Interviewer: The target is an Amphi-Trp domain-containing protein: MAERRDRDVERVYSTQEFVAKLRRLADALESGDRFEIQVAGERIYVPARAEFNVEHEREGDEEELEFQLKWKNG

The starting binder is an antibody Fv: VH: EVQLQESGPSLVKPSQTLSLTCSVTGDSITRGLWSWIRKFPGNKLEYMGYISSSGSTLYHPSLKSRISITRDTSKNQHYLQLSSVTTEDTATYYCANLYRGYWGEGTLVTVSA VL: DIVLTQSPATLSVTPGDSVSLSCRASQSIEFDLHWYQQKSHESPRLLIKYSDSLESGIPSRFSGSGSGTDFTLSINSVETEDFGMYFCQQLFVLLFTFGGGTKLEIK

Folding the sequences together gives this model.
Amino acid sequence: MAERRDRDVERVYSTQEFVAKLRRLADALESGDRFEIQVAGERIYVPARAEFNVEHEREGDEEELEFQLKWKNG
Amino acid sequence: EVQLQESGPSLVKPSQTLSLTCSVTGDSITRGLWSWIRKFPGNKLEYMGYISSSGSTLYHPSLKSRISITRDTSKNQHYLQLSSVTTEDTATYYCANLYRGYWGEGTLVTVSA
Amino acid sequence: DIVLTQSPATLSVTPGDSVSLSCRASQSIEFDLHWYQQKSHESPRLLIKYSDSLESGIPSRFSGSGSGTDFTLSINSVETEDFGMYFCQQLFVLLFTFGGGTKLEIK
Repeated sequence: MAERRDRDVERVYSTQEFVAKLRRLADALESGDRFEIQVAGERIYVPARAEFNVEHEREGDEEELEFQLKWKNG
Repeated sequence: EVQLQESGPSLVKPSQTLSLTCSVTGDSITRGLWSWIRKFPGNKLEYMGYISSSGSTLYHPSLKSRISITRDTSKNQHYLQLSSVTTEDTATYYCANLYRGYWGEGTLVTVSA
Repeated sequence: DIVLTQSPATLSVTPGDSVSLSCRASQSIEFDLHWYQQKSHESPRLLIKYSDSLESGIPSRFSGSGSGTDFTLSINSVETEDFGMYFCQQLFVLLFTFGGGTKLEIK
């Protein structure tokens, strides 16, 4: 598989760390600023043009709720 | 331009409650995270806690039995109360929005008999 | 609790010198670190956001670098208005914490 297609990395945060990330994201969205975060050693820059959604997935006895920011690079 | 201004008594007696007001102009306190910080003699800064856009609060564990942060959105103000003060609570108190880098001018509160 | 250790505690320099101030975190905070300047009788002034992003209106002689646990604030060619206290602050976990500060003073 292409390397871009296989990049599916996670960073696990404690509750206090996760809350800090969420509040920082909220501040960036309110101000229209770029959001920056480090995931698996790489600093990711989420542009102001990103679109947002919430995705709920249910399969068997597992469920996921995803807060997603999506954008295309040119 | 966003401005933050602390107000309240500069002298408080031991065992009383310290009460301060942060008045915010140029931005709404219904957005963002609004914090109280204090600077002790000797330049040590301590994060005391916040009130969020939804009105939820989080307090420093060492203060949680004595601290209350509240707000009045119609006045665009938030408030600090710290009960049962001692001389160790003598400090300059600031209100702030740390994500935006907004700080009030600070107010020195002396706790003395 | 994340402890931020700043060094040196005091740095004595002549205007025109270039300097570096250190902030070390007790655990990785990624790049979630702000730098502040505080002059006597003034409120803290935000200089650098998120390790290396210069705040609008701050002179370009200020710069920041680092990630993980080791962070540096650099001032290229110190000017007389730069003397004062410098603090780092982590934004990785609530509750936020501050470093003990570095005093930059004239030699």

Where do they meet?

Designer: Mostly along a helical face of the target, where A20 sits among charged residues such as E17, K21, R23, R24 and D27. The light chain also reaches R11 and the strand residues E36 to Q38 and R43. Binder residues carry HC or LC for heavy or light chain, numbered sequentially along each; unprefixed residues are the target's. All structures and binding effects here are computed, not measured.

Interviewer: Assume HC S52L and LC F31N are introduced. Is binding predicted to drop?

Designer: No, it's predicted to stay level. In CDR-H2, leucine rests against R23, which serine only grazes. In CDR-L1, phenylalanine covers E36, I37, Q38 and R43, while asparagine keeps only Q38, which also gains a hydrogen bond from LC S67. Gains and losses may cancel. The starting design remains the current lead.

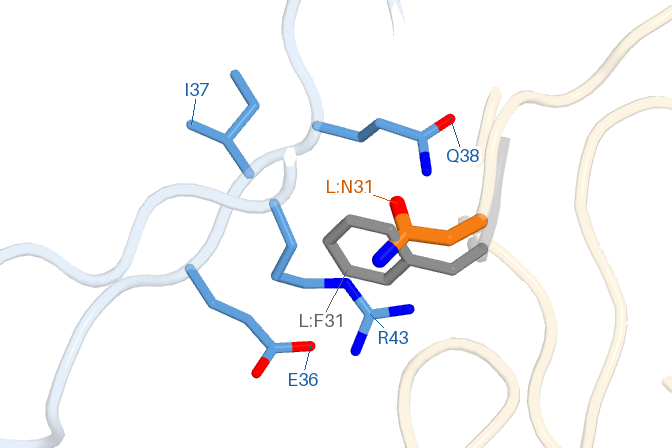
LC F31N beside target E36, I37, Q38 and R43, with the old side chain gray, the new one orange and target residues blue. Dashes in these pictures mark polar contacts in a single prediction; the description keeps to bonds found in a majority of the models.

Interviewer: Will HC N97R let the binder engage the target more strongly?

Designer: No, about as strongly, by prediction. This CDR-H3 asparagine has no consistent contact, whereas arginine forms a salt bridge with D27 and a hydrogen bond to S31. The cost of desolvating and ordering a long side chain may offset them. The variant is set aside.

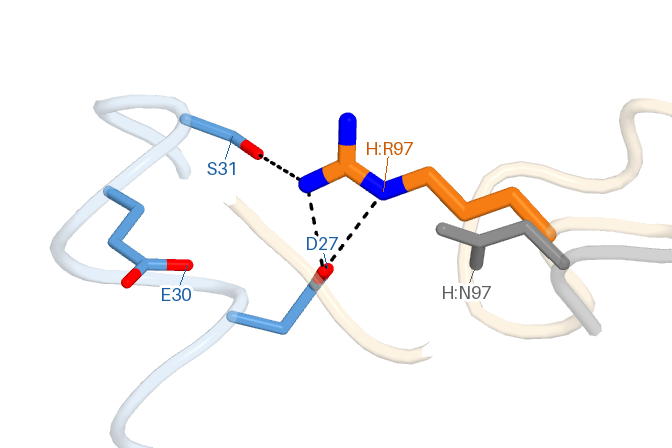
HC N97R with target D27, E30 and S31.

Interviewer: Could LC F31I/V93S weaken the interaction?

Designer: Unlikely; predicted binding stays similar. Isoleucine covers the same four strand residues as phenylalanine. In CDR-L3, serine gives up valine's packing against Q16 and E17, while LC Y50 and LC S53 pick up contacts with E36, perhaps compensating. The current lead stands.

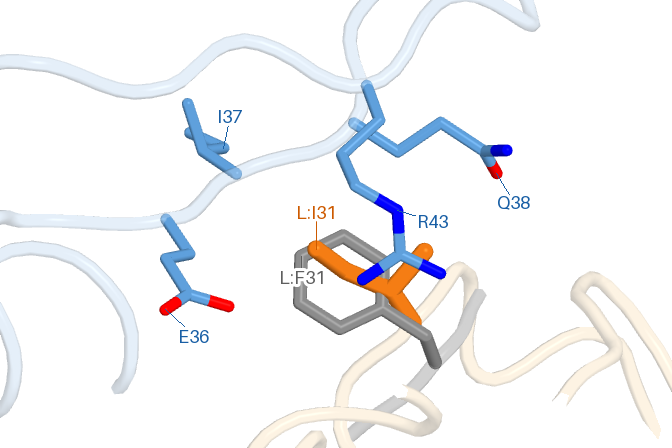
LC F31I with target E36, I37, Q38 and R43.

Interviewer: Suppose HC G32P/S56I goes in. Is binding predicted to drop?

Designer: Yes, it's predicted to drop, so neither is kept. The CDR-H1 glycine only brushes target E30, as the CDR-H2 serine does R23, and the variant cannot be placed reliably. Proline may distort the loop, or isoleucine may crowd R23, but the contacts don't settle it.

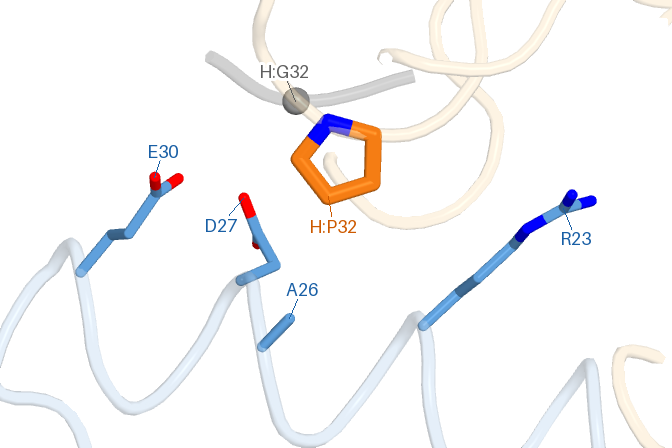
HC G32P with target R23, A26, D27 and E30.

Interviewer: Will HC Y99G/R100K with LC E30Y make the binder hold more strongly?

Designer: No, far less strongly in the prediction, with no trustworthy bound arrangement. In the current lead, HC Y99 lies against R23, R24 and D27, HC R100 pairs with D27, and LC E30 forms salt bridges with R11 and K21. Removing a broad ring and a complementary negative charge plausibly hurts, though the substitutions can't be judged separately.

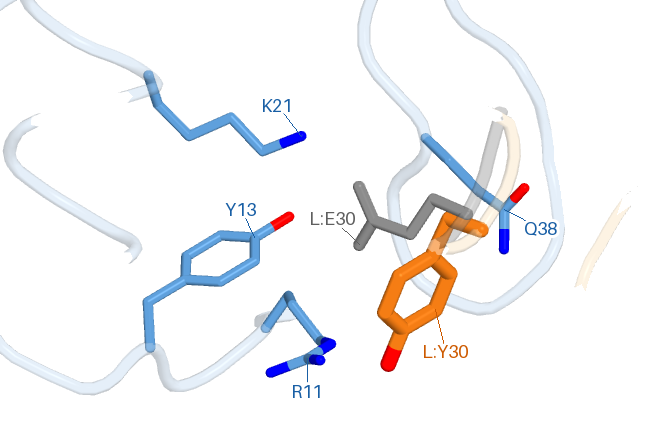
LC E30Y, laid onto the earlier design's pose, with target R11, Y13, K21 and Q38.

Interviewer: Could LC L94F weaken the interaction?

Designer: Unlikely; it's expected to strengthen it, and this becomes the current lead. The local contacts don't explain why: leucine in CDR-L3 sits against A20, while phenylalanine just skims Q16. Elsewhere, LC F96 now meets A20 and HC S52 hydrogen-bonds to R23, so the larger ring may help by shifting how the antibody sits.

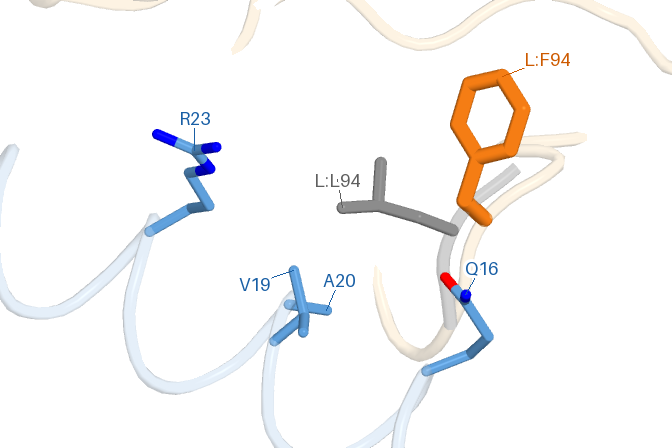
LC L94F with target Q16, V19, A20 and R23.

Interviewer: Assume HC Y50P and LC F96L are added. Does predicted binding fall?

Designer: Yes, it's predicted to fall sharply, so both are discarded. HC Y50 hydrogen-bonds to R23 and LC F96 rests on A20; their replacements have no dependable placement. Proline lacks the tyrosine hydroxyl and may strain the backbone, while leucine may fit less well over A20.

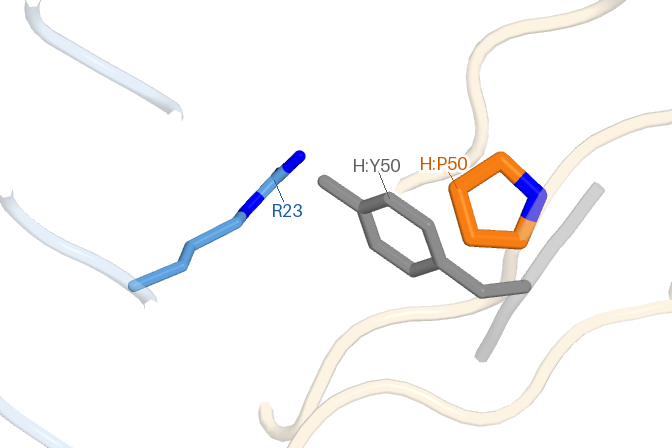
HC Y50P with target R23.

Interviewer: Will HC L33V/S56A give stronger engagement?

Designer: No, modelled binding is about the same. Valine in CDR-H1 packs against R23 as leucine does, and alanine, like serine, hardly reaches it. HC R100 loses a hydrogen bond to S31 and a salt bridge with D33, at no evident net cost. The current lead is unchanged.

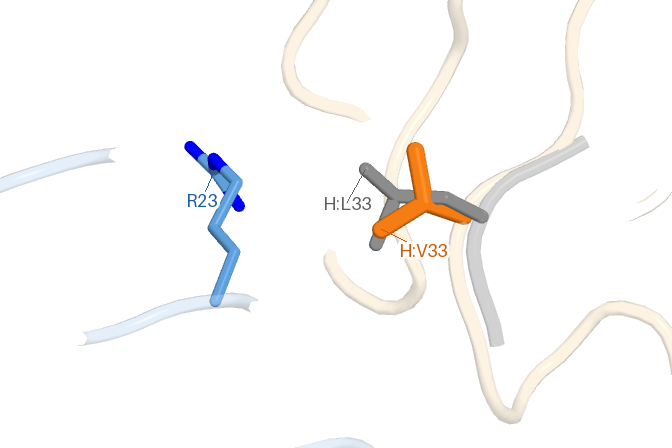
HC L33V with target R23.

Interviewer: Could LC F31I/F94V loosen the interaction?

Designer: Yes, the prediction is much weaker binding, with no reliable geometry. Both rings go, one covering the strand residues and one near Q16. Since LC F31I is tolerated in an earlier combination, suspicion falls on the short, branched valine, but this variant doesn't isolate it.

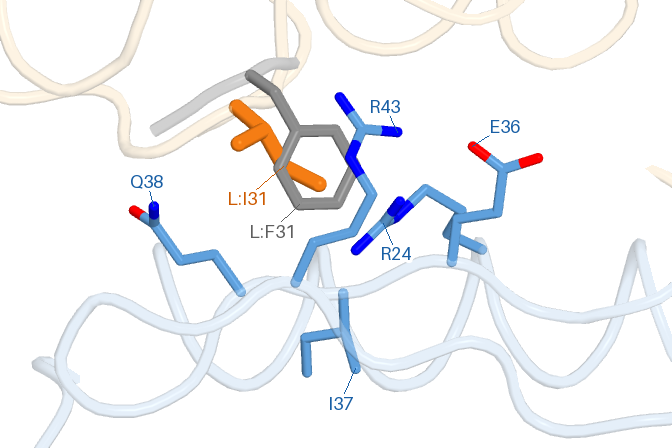
LC F31I with target R24, E36, I37, Q38 and R43.

Interviewer: Say LC F31Y/Y50L is introduced. Is binding predicted to drop?

Designer: No, it's predicted to hold level. LC Y31 keeps Q38 and R43 but loses E36 and I37. In CDR-L2, LC L50 retains the packing against R24 and the backbone hydrogen bond to R43, and adds E36. Coverage seems merely redistributed, and the current lead stays.

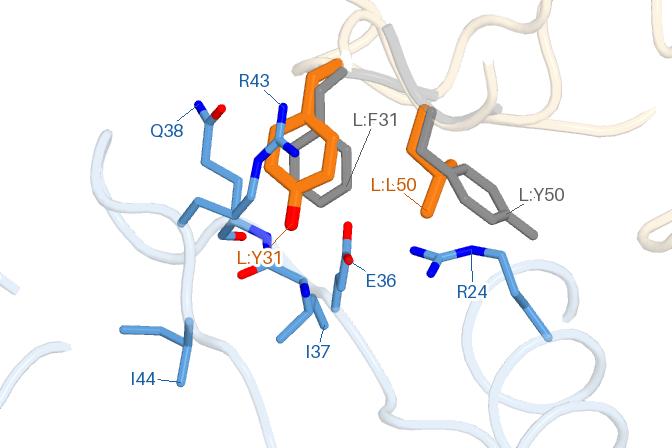
LC F31Y/Y50L with target R24, E36, I37, Q38 and R43.

Interviewer: Will HC R31K with LC F92V engage the target more strongly?

Designer: No, less strongly, according to the prediction. Lysine in CDR-H1 lies against target E30 just as arginine does. The CDR-L3 phenylalanine, however, packs against Y13, E17 and K21, whereas valine only grazes the helix. LC E30 also loses Y13, and HC Y99 loses R23. The missing ring looks the likelier cause.

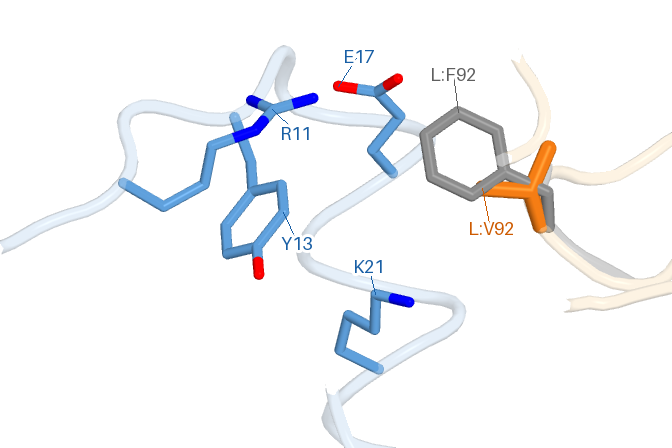
LC F92V with target R11, Y13, E17 and K21.

Interviewer: Could HC R31F with LC D52E/F92A weaken the interaction?

Designer: Yes, it's expected to weaken it greatly, and the new contacts can't be assigned. Alanine removes that same ring, phenylalanine replaces a positive charge beside target E30, and glutamate lengthens the CDR-L2 side chain paired with R43. Any of these could contribute, and the variant is dropped.

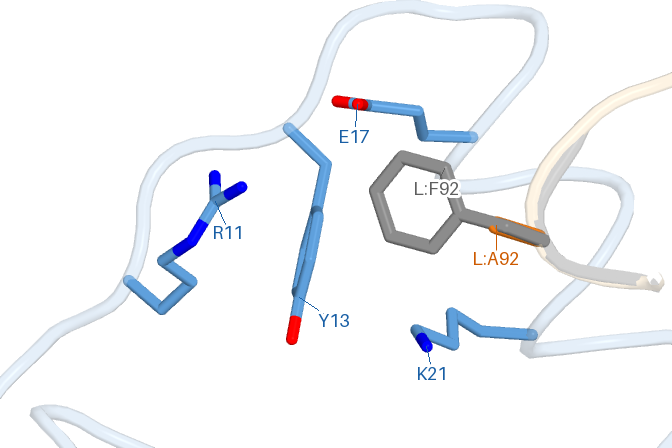
LC F92A with target R11, Y13, E17 and K21.

Interviewer: Assume HC R31K and LC D32E/F92Y go in. Is binding predicted to drop?

Designer: No, it's predicted to rise, and all three join the current lead. HC K31 still meets target E30. In CDR-L1, LC E32 keeps aspartate's salt bridges with K21 and R24 and adds packing against R24. LC Y92 trades packing on Y13 and K21 for hydrogen bonds to R11 and E17, while still lying against E17. Longer reach and a hydroxyl plausibly suit this charged patch, outweighing contacts lost elsewhere with Y13, A20 and R23, though no single substitution can take the credit.

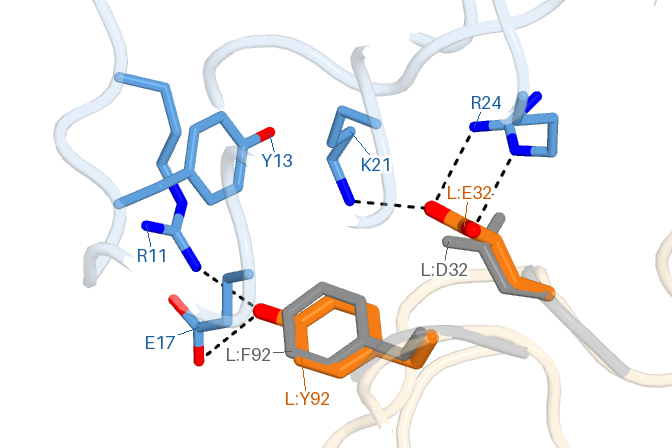
LC D32E/F92Y with target R11, Y13, E17, K21 and R24.

Interviewer: Will HC T30S tighten the binder's hold?

Designer: No, computed binding is about as strong. This CDR-H1 threonine scarcely reaches target E30, and serine makes no lasting contact, as fits a peripheral position. The current lead keeps threonine.

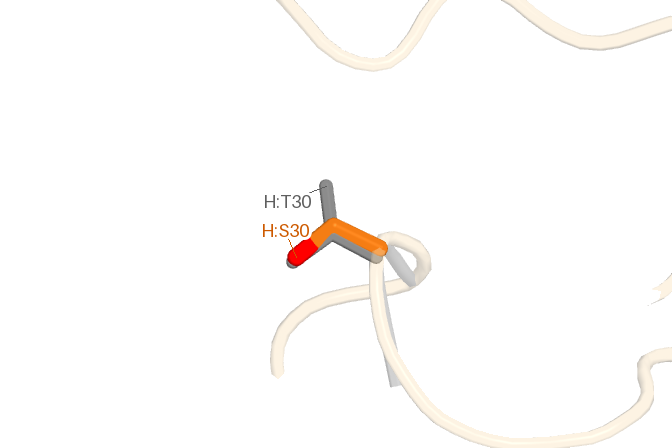
HC T30S, with no target residue close enough to be drawn.

Interviewer: Could HC N97R with LC E30D weaken the interaction?

Designer: Unlikely; the pair is predicted to strengthen it and is carried forward. Arginine again adds bonds to D27 and S31. The shorter LC D30 keeps the salt bridge with R11, gives up K21 and gains a hydrogen bond to Q38. Backbone hydrogen bonds also appear from HC L33 to D27 and from LC F94 to Q16. Since HC N97R alone makes little difference in the starting design, the gain may come from aspartate, the pairing or the changed surroundings.

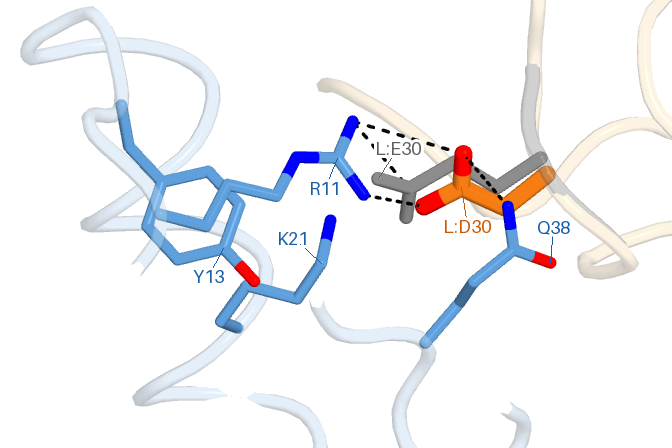
LC E30D with target R11, Y13, K21 and Q38.

Interviewer: Suppose LC V93S comes in alone. Does predicted binding drop?

Designer: Yes, it's predicted to drop. Valine fits against Q16 and E17, while serine only brushes Q16 and A20. Neighbouring LC F94 now packs against Q16 but loses its backbone hydrogen bond there. Valine, which stays, may help position this stretch of loop.

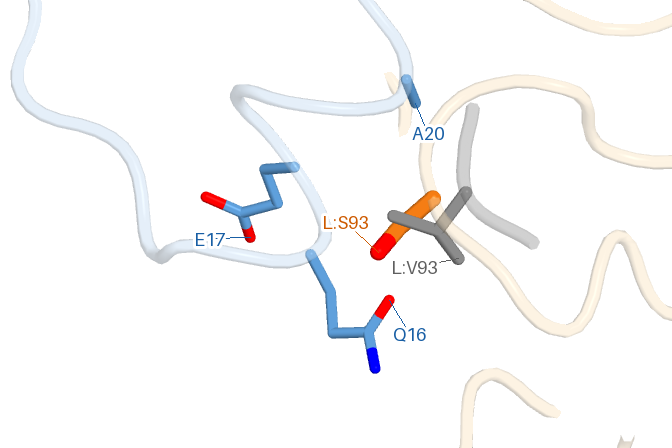
LC V93S with target Q16, E17 and A20.

Interviewer: Will LC V93T let the binder engage more strongly?

Designer: No, far less strongly, as modelled. Threonine keeps Q16 but loses E17. Despite new contacts from LC Y92 and LC F94, the backbone hydrogen bonds to Q16 and D27 disappear, as does the bond from HC S56 to R23. A hydroxyl may suit this spot poorly, though the contacts don't clearly explain why threonine fares worse than serine.

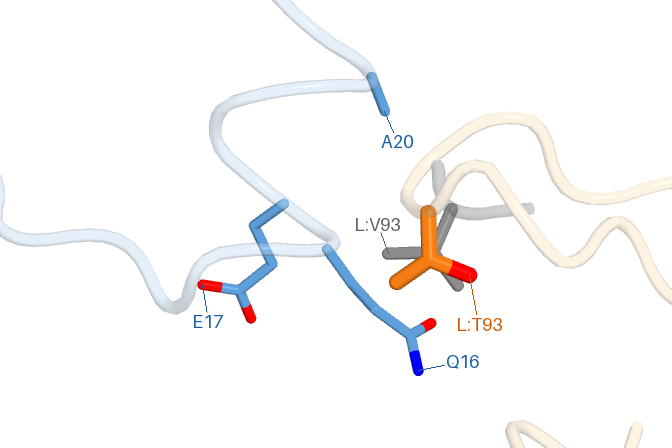
LC V93T with target Q16, E17 and A20.

Interviewer: Could LC S53T/V93S/F94L weaken the interaction?

Designer: Unlikely; it's expected to stay similar, and the current lead holds. Threonine in CDR-L2, like serine, only skims R34 and R43. LC S93 again loses valine's packing. LC L94 lacks the backbone bond to Q16 but adds V19 to its contacts with A20 and R23, while heavy-chain hydrogen bonds to D27 and S31 are lost. The accompanying substitutions apparently offset serine's cost, perhaps through leucine's fit.

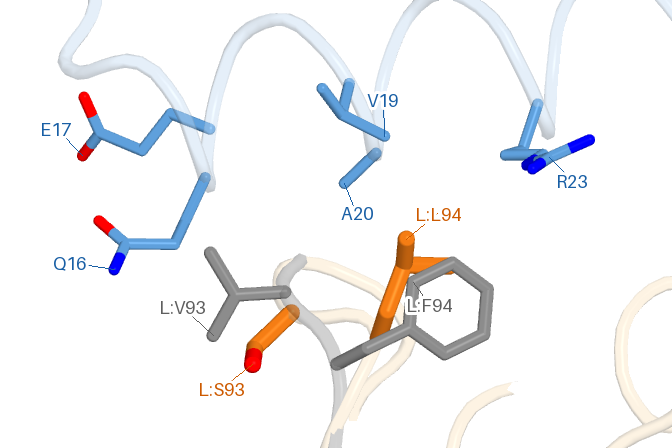
LC V93S/F94L with target Q16, E17, V19, A20 and R23.

Interviewer: Which design comes out best overall?

Designer: The one carrying HC R31K/N97R and LC E30D/D32E/F92Y/L94F: VH: EVQLQESGPSLVKPSQTLSLTCSVTGDSITKGLWSWIRKFPGNKLEYMGYISSSGSTLYHPSLKSRISITRDTSKNQHYLQLSSVTTEDTATYYCARLYRGYWGEGTLVTVSA VL: DIVLTQSPATLSVTPGDSVSLSCRASQSIDFELHWYQQKSHESPRLLIKYSDSLESGIPSRFSGSGSGTDFTLSINSVETEDFGMYFCQQLYVFLFTFGGGTKLEIK

Its predicted binding is far better than the starting design's, with moderate confidence in the modelled interface.

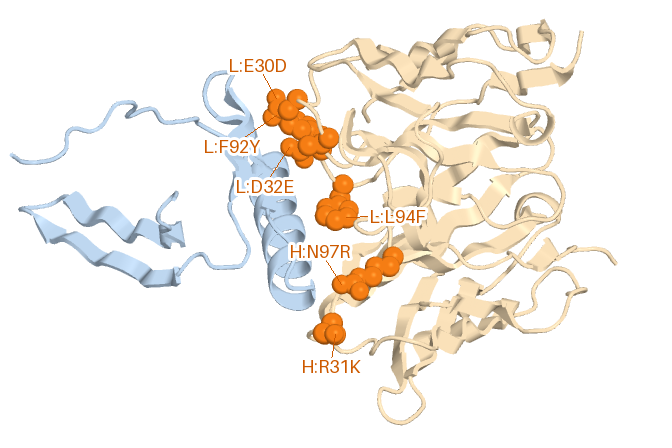
The whole final complex, target pale blue and binder pale orange, with side chains that differ from the start as orange spheres.

Interviewer: What does this target want from a binder?

Designer: The predictions favor matched charges around aromatic packing. Acidic LC D30, LC E32 and LC D52 face R11, the K21 and R24 pair, and R43, respectively, while basic HC R97 and HC R100 face D27 and D33. HC Y50 and HC Y99 lie against R23, LC Y92 hydrogen-bonds to R11 and E17, and LC F94 covers A20 and R23. Beside that phenylalanine, nonpolar LC V93 is preferred against Q16 and E17. These last two positions have the clearest support, from single substitutions. LC F31 covers the strands but is replaceable in some combinations.

The predictions disfavor serine or threonine at LC 93 next to LC F94. With less certainty, because the substitutions come in groups, they also argue against small side chains at LC 92, valine at LC 94, proline at HC 32 or HC 50, and losing the ring at HC 99 along with the acid at LC 30. Extra contacts alone don't guarantee better predicted binding, so each substitution is best judged alongside its neighbours.